Side-chain changes in a minibinder against a DUF4468 protein

The target was a DUF4468 domain-containing protein from Chryseobacterium.

Target sequence: MKTKKIVLFIIYFIKCGFSFAQKKEINYTEERHKFNKKLIVNQCYNMVKKQITNNDEFKGSFLGLVKTKTGKTYFIVKSSYIFNLNKSATAESQIFVYNYKNEFVGYYYLSNINQLPWKLFHNKLYFNNKDCREKIIVDFTTCIPNAINLKCNGVDDFIELK

Starting binder, 84 residues: MKYRREEFEGEGASAEVVIKAFRELLELLNPGDPGAIAARALIELVAANPDSQFNLRIVYEETTNEETGSSIVRVIMELEILEN

Predicted structure:
Amino acid sequence: MKTKKIVLFIIYFIKCGFSFAQKKEINYTEERHKFNKKLIVNQCYNMVKKQITNNDEFKGSFLGLVKTKTGKTYFIVKSSYIFNLNKSATAESQIFVYNYKNEFVGYYYLSNINQLPWKLFHNKLYFNNKDCREKIIVDFTTCIPNAINLKCNGVDDFIELK
Amino acid sequence: MKYRREEFEGEGASAEVVIKAFRELLELLNPGDPGAIAARALIELVAANPDSQFNLRIVYEETTNEETGSSIVRVIMELEILEN
Repeated sequence: MKTKKIVLFIIYFIKCGFSFAQKKEINYTEERHKFNKKLIVNQCYNMVKKQITNNDEFKGSFLGLVKTKTGKTYFIVKSSYIFNLNKSATAESQIFVYNYKNEFVGYYYLSNINQLPWKLFHNKLYFNNKDCREKIIVDFTTCIPNAINLKCNGVDDFIELK
Repeated sequence: MKYRREEFEGEGASAEVVIKAFRELLELLNPGDPGAIAARALIELVAANPDSQFNLRIVYEETTNEETGSSIVRVIMELEILEN
């Protein structure tokens, strides 16, 4: 591909609000679903989205949809939540599954960020963990599996759908 | 002080996806904000290139004084139009 045009805007301004911030207890599960669903609604293929508040970060991308051979449609999101960004950052990495009504179906809780898939193509989820010799492909054509095996250097790593 | 940042990054994105990303940025802005004016101009540029792919980086960064409710906002919009 060739680059033809580059456009850059950097804009600073002051924004005055009419409402003072209400202190609201943060439900991270609800906020994570809200973040993930926004990726699905906008169909942000080939995009990475981050949402950072103080020391916390949601990061994710919409991988695409799966249509099983029984005609059921699912939306697949990869997502991580990183907290303590300025110190010893801890990450929660997950693959979220939503149905065609954008209702939560389940997630696979991954051990680390390197286990996140890199693409979804023709109902197949591709994993390319650089620390593992195996190239894992999980096929969703029949159904959303109750467990996936992200085998790494001969060692099984079974991850259940929760 | 309350800090908020939203980022959108993509490589090889379609015009449709890029327009949706700028519209999401517009949801964070008032219609007359300088960032909103620029974002609408970029939507028109992308719409004029419907068969192109794009590299995109959008940053919305907001620091709010909780006592006054006033915010300092920074918007970054980088757009690279890719052609065959």

The site comprised two target strands, K4 to C16 and M47 to T53, with adjoining loops and the helical residues K38 and N42. The binder's third strand paired with the former, largely hydrophobic strand, and its first strand with the latter, while its two helices added side-chain contacts. Every structure and binding outcome here came from computation, not measurement. Each step altered the incumbent, the best design up to that point.

1. The binder changes A21D, D33V, E78W and L79V together were far inferior by the score and were discarded. Previously, binder A21 had grazed target M47, D33 and E78 had rested on target F13 and L8, and L79 had paired with the backbone of target V7. The variant could not be placed reliably, so neither its contacts nor the change responsible could be identified.

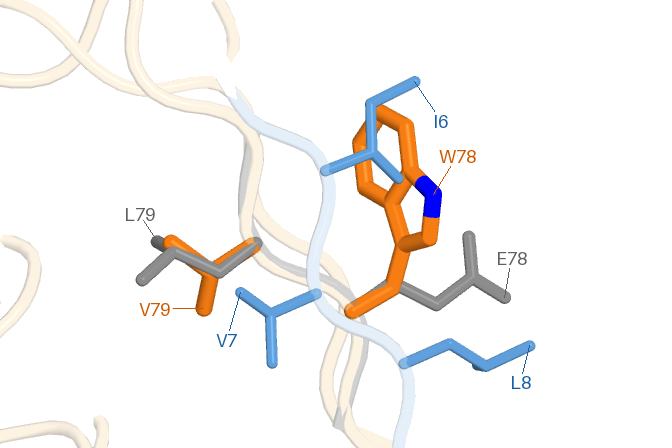
E78W and L79V laid onto the earlier design's pose, with old side chains gray, new ones orange and target I6, V7 and L8 blue. Throughout, dashed lines are the polar contacts of just the one model drawn; only those that persist from model to model count as bonds in the text.

2. E6Q, E7Q, L79Q and L82E left the score about level, and the incumbent stayed. Binder residue 6 shifted from target Q51 to K49, residue 7 lost its salt bridge to target K50, and residue 82 lost its faint contacts. Backbone pairing survived at positions 7 and 79, and a new salt bridge from binder E80 to target K4 may have offset the losses.

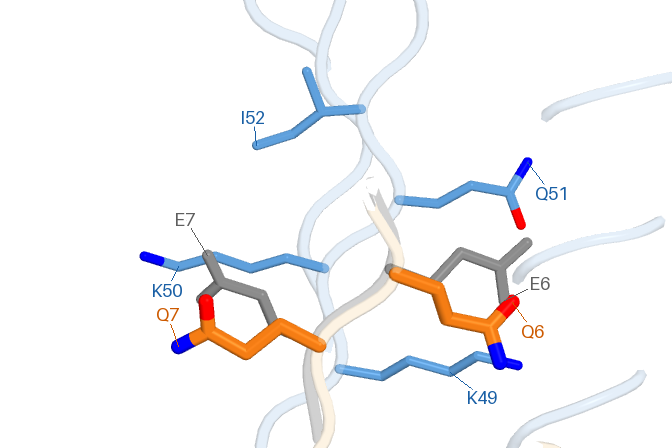
E7Q and E6Q beside target K49, K50, Q51 and I52.

3. K2E made no appreciable difference to predicted binding and was not kept. The glutamate formed a hydrogen bond to target N54, which the lysine had only brushed. Against that gain, binder Y3 and E24 lost their packing on target N54 and K38, and binder E7 lost its salt bridge to target K50.

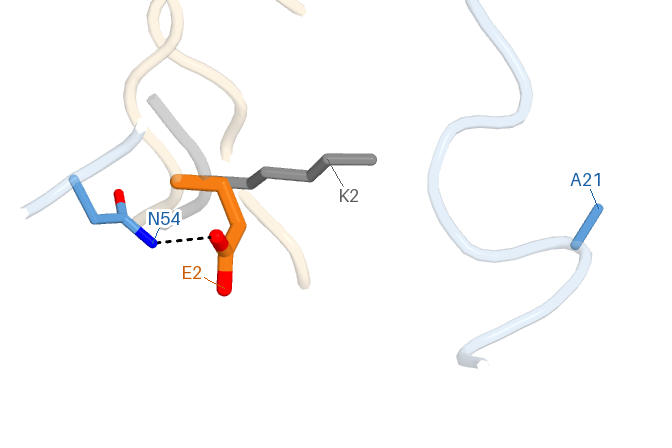
K2E with target A21 and N54.

4. Y3K was less likely to bind, by the model, and was dropped. The tyrosine had lain against target N54 and held it through backbone hydrogen bonds. No dependable pose emerged with lysine, so it could only be inferred that the ring helped seat this end of the first strand.

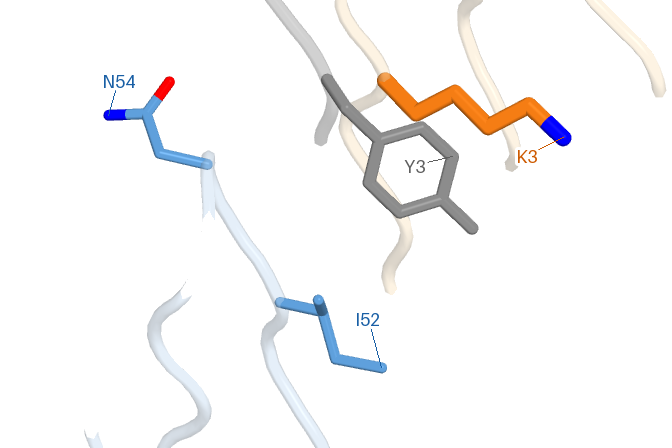
Y3K near target I52 and N54.

5. F8W was superior by the score and became the incumbent. Both rings, on the binder's first strand, lay against target K49, but the broader indole plausibly covered more of the lysine's hydrocarbon stem. Elsewhere, binder E83 gained packing on target T3, while Y3 lost packing on target N54 and Y60 lost its hydrogen bond to target K15.

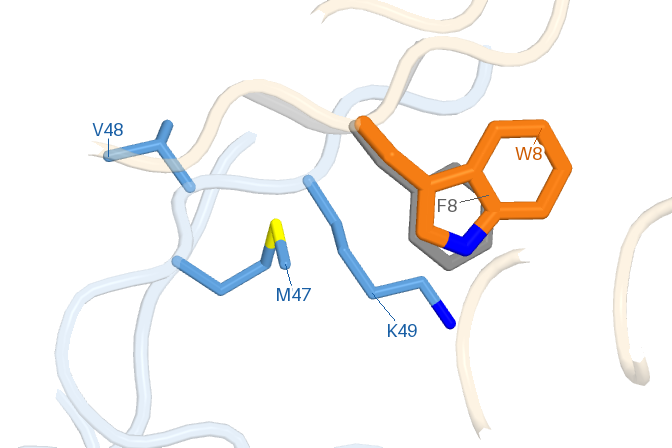
F8W alongside target M47, V48 and K49.

6. K2E, now in the presence of W8, scored about even with the incumbent and was set aside. A glancing contact with target N54 again became a hydrogen bond, this time without losses elsewhere. Such a bond near the end of a chain may gain little over bonding to water.

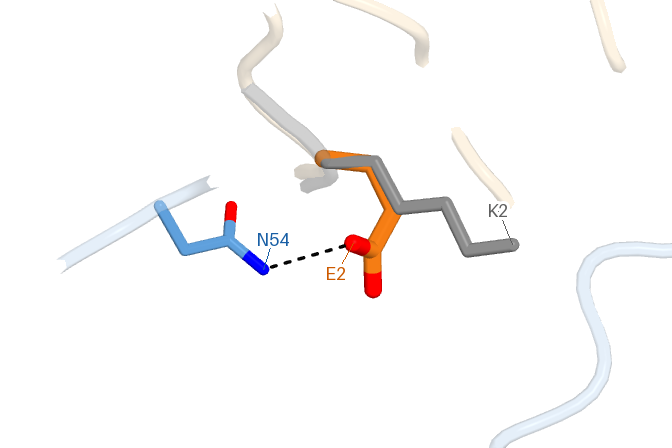
K2E next to target N54.

7. V17D was expected to be a stronger binder and was carried forward. The valine, in the first helix, had touched target C44 and M47. Aspartate kept the C44 contact, gave up M47 and accepted a hydrogen bond from the backbone of target Y45, suggesting that this loop offered a good partner for a short polar group. Binder K20 also traded packing on target N42 for a bond to its backbone and contact with C44, while binder E24 stopped packing against target K38.

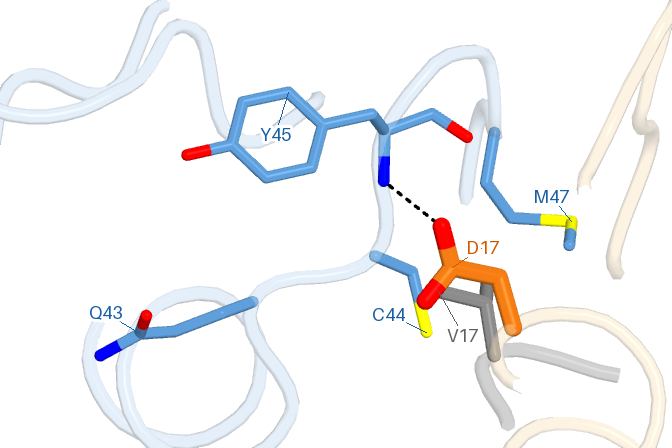
V17D among target Q43, C44, Y45 and M47.

8. E66P was neutral by the score and was not retained. Neither residue at this binder loop position made lasting contact with the target, and the loop apparently accommodated proline's restricted backbone.

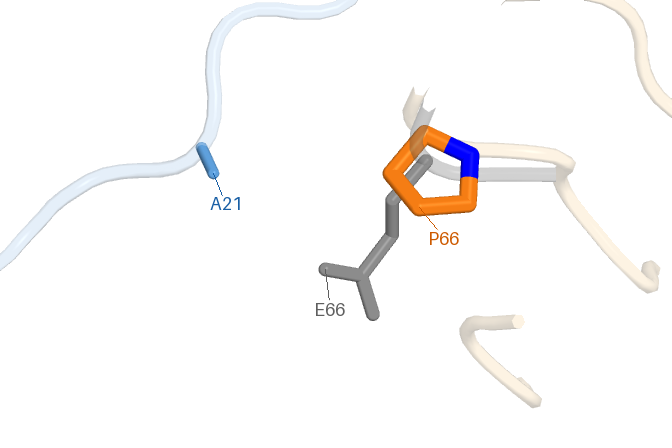
E66P shown with target A21.

9. With I81M, predicted binding was essentially unchanged, and the incumbent stood. Near the end of the third strand, isoleucine had skimmed target K4, whereas methionine paired with the backbone of target K5. That bond needs no particular side chain, and isoleucine had made it in the starting design.

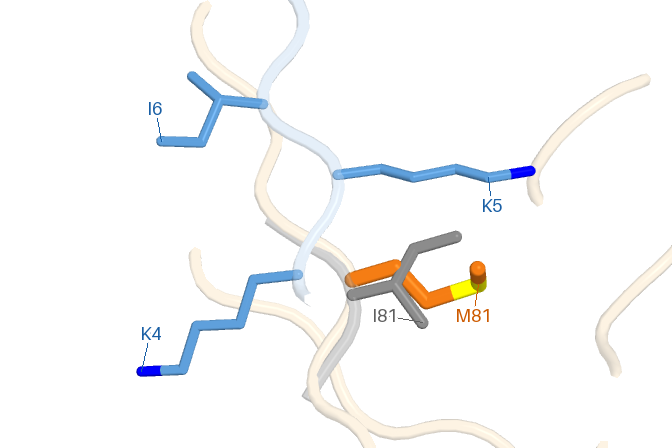
I81M beside target K4, K5 and I6.

10. E11S was about as likely to bind as the incumbent, by the model, and did not replace it. Both residues joined the first strand to target N46 through the main chain, so the glutamate's charge seemed dispensable.

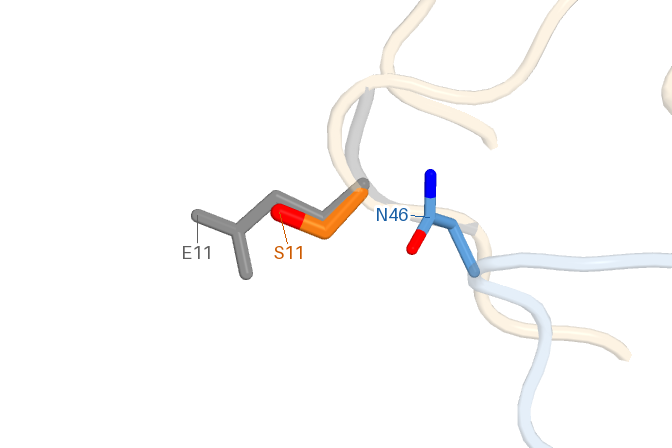
E11S opposite target N46.

11. E66F was far inferior by the score and was rejected. The loop glutamate had no persistent partner on the target, and the variant yielded no trustworthy pose, so contacts did not explain the fall. Since proline had been tolerated, adding the aromatic ring was a likelier cause than removing the charge.

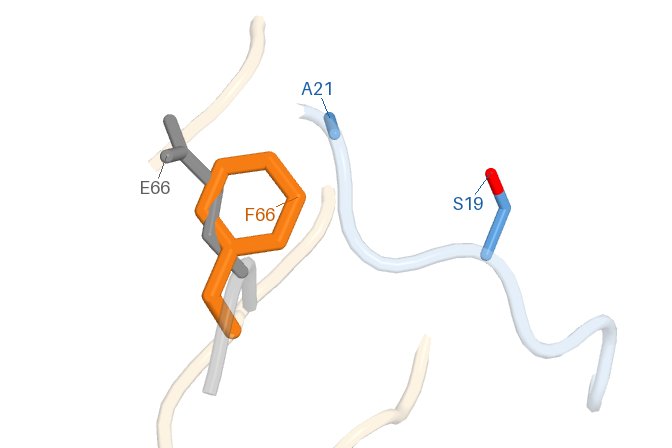
E66F laid onto the earlier design's pose, with target S19 and A21.

12. E7Q, L45F, T68I and L79V gave what was expected to be a weaker binder, and none was kept. Binder Q7 lost the salt bridge to target K50, although E9 formed one instead. F45 lost leucine's light touch on target V7, loop residue 68 stayed out of contact, and V79 preserved the backbone pairing with V7. Binder G12 also lost a hydrogen bond to target N46. The decline could not be assigned to any one change.

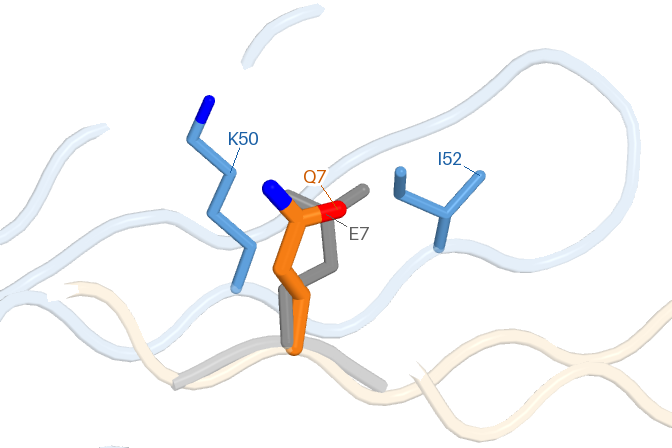
E7Q with target K50 and I52.

13. K2E, G35A, S70I and L79I were jointly superior by the score, and all four entered the incumbent. Binder E2 bonded to target N54, and A35, in the second helix, set a methyl group against target I11, which glycine had scarcely reached. On the third strand, I70 brushed target I14 as well as K15, and I79 kept its backbone bond to target V7. Isoleucine's preference for strands may have helped, but neither isoleucine was tested alone.

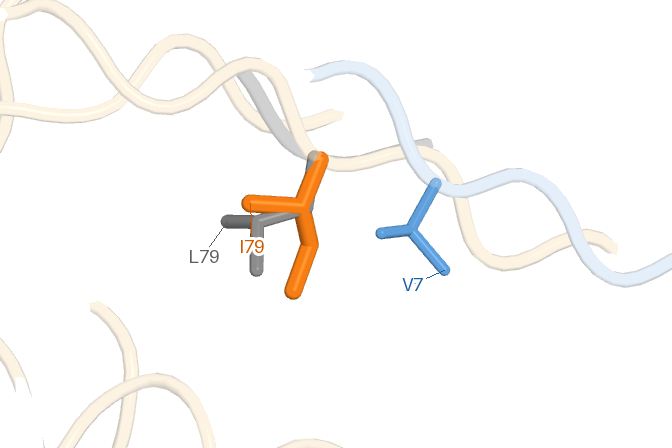
L79I beside target V7.

14. G12N, I76T, M77F and I79L made the design less likely to bind, by the model, and were discarded. The four positions kept their respective target partners, N46, I10, F9 and V7. Around them, binder A35 moved from target I11 to F13, E80 lost target I6, and R74 gained contacts with target I10 and Y12. Disturbed packing was possible, but the contacts gave no clear cause.

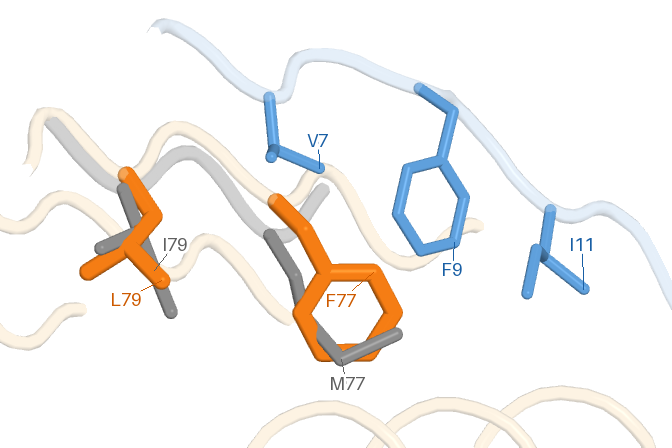
M77F and I79L along target V7, F9 and I11.

15. Y3W, E11P, D33G and E78D were far inferior by the score, leaving the incumbent in place. Binder W3 spread over target I52, T53 and N54 but lost main-chain pairing with N54. P11, lacking an amide hydrogen, no longer paired with target N46. Binder G33 and P34 lost target F13, whereas D78 stayed on target L8. Binder E2 also lost its bond to N54, and R4 came near the like-charged target K15. Fraying at both ends of the first strand was a plausible cause, though no change was isolated.

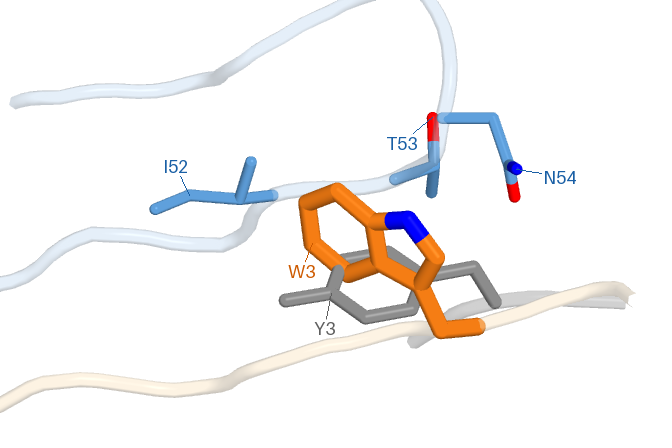
Y3W with target I52, T53 and N54.

16. Q53R had no clear effect on predicted binding and was not adopted. On the second strand, glutamine had made no steady contact and arginine only just reached target N46. The bond from binder E2 to target N54 disappeared, again suggesting that it mattered little.

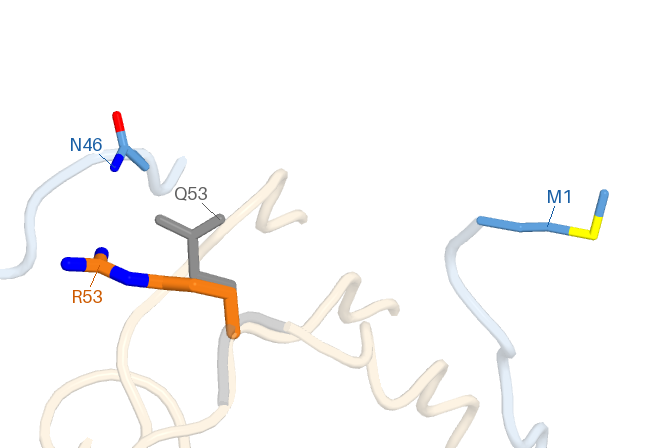
Q53R with target M1 and N46.

17. I76F roughly tied with the incumbent by the score and was passed over. The larger side chain on the third strand kept target I10 and also reached target L8, but the added hydrophobic contact brought no evident benefit.

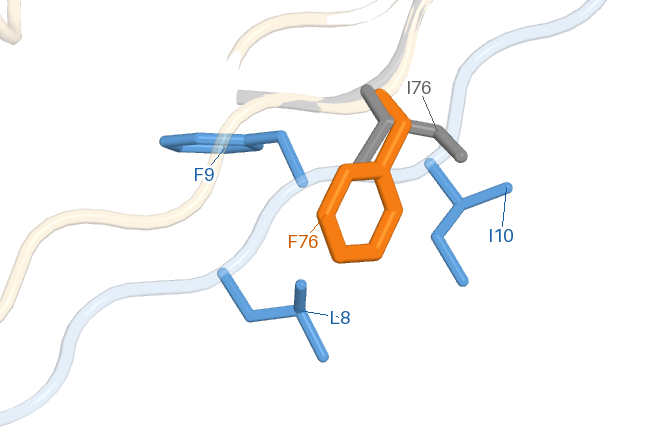
I76F beside target L8, F9 and I10.

18. The reversion A35G was expected to bind about equally well, and alanine was retained. Without the methyl group, packing against target I11 faded to light contact with I11 and F13. Alanine was therefore unlikely to account by itself for the gain in step 13.

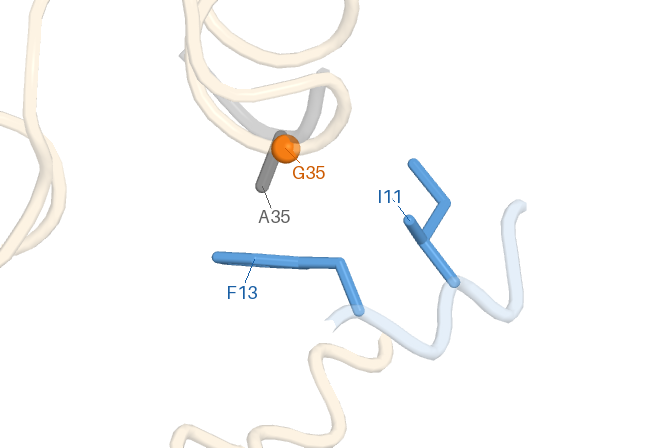
A35G near target I11 and F13.

The best design was that of step 13, carrying K2E, F8W, V17D, G35A, S70I and L79I. It was far superior to the start by the score, and its interface was predicted with confidence.

Final sequence: MEYRREEWEGEGASAEDVIKAFRELLELLNPGDPAAIAARALIELVAANPDSQFNLRIVYEETTNEETGISIVRVIMEIEILEN

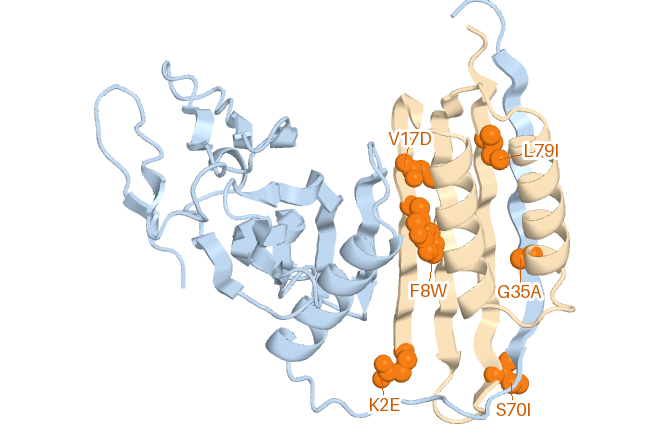
The final complex, with the target pale blue, the binder pale orange and side chains that differ from the start as orange spheres.

The predictions favored a binder that paired with both target strands along their length. Binder positions 3, 5, 7, 9 and 11 held the target backbone from N54 to N46, and the odd positions from 69 to 83 held it from G17 to T3. Binder P34, A38, L42, V73 and M77 supplied nonpolar cover for target V7, F9, I11 and F13, with D33 also resting on F13.

The clearest side-chain preferences were tryptophan at binder position 8, against target K49, aspartate at 17, bonding to the backbone of target Y45, and tyrosine over lysine at 3. Isoleucines at 70 and 79 were favored only as part of a group. Extra contacts at positions 2, 35 and 76 counted for little individually.

The predictions disfavored lysine at 3 and, strongly, phenylalanine at loop position 66, even though that position had no steady target contact. Combined changes gave less certain warnings against proline at 11, replacement of D33 and valine at 79. Overall, they favored keeping the backbone pairing intact and fitting the side chains beside it to their particular target partners.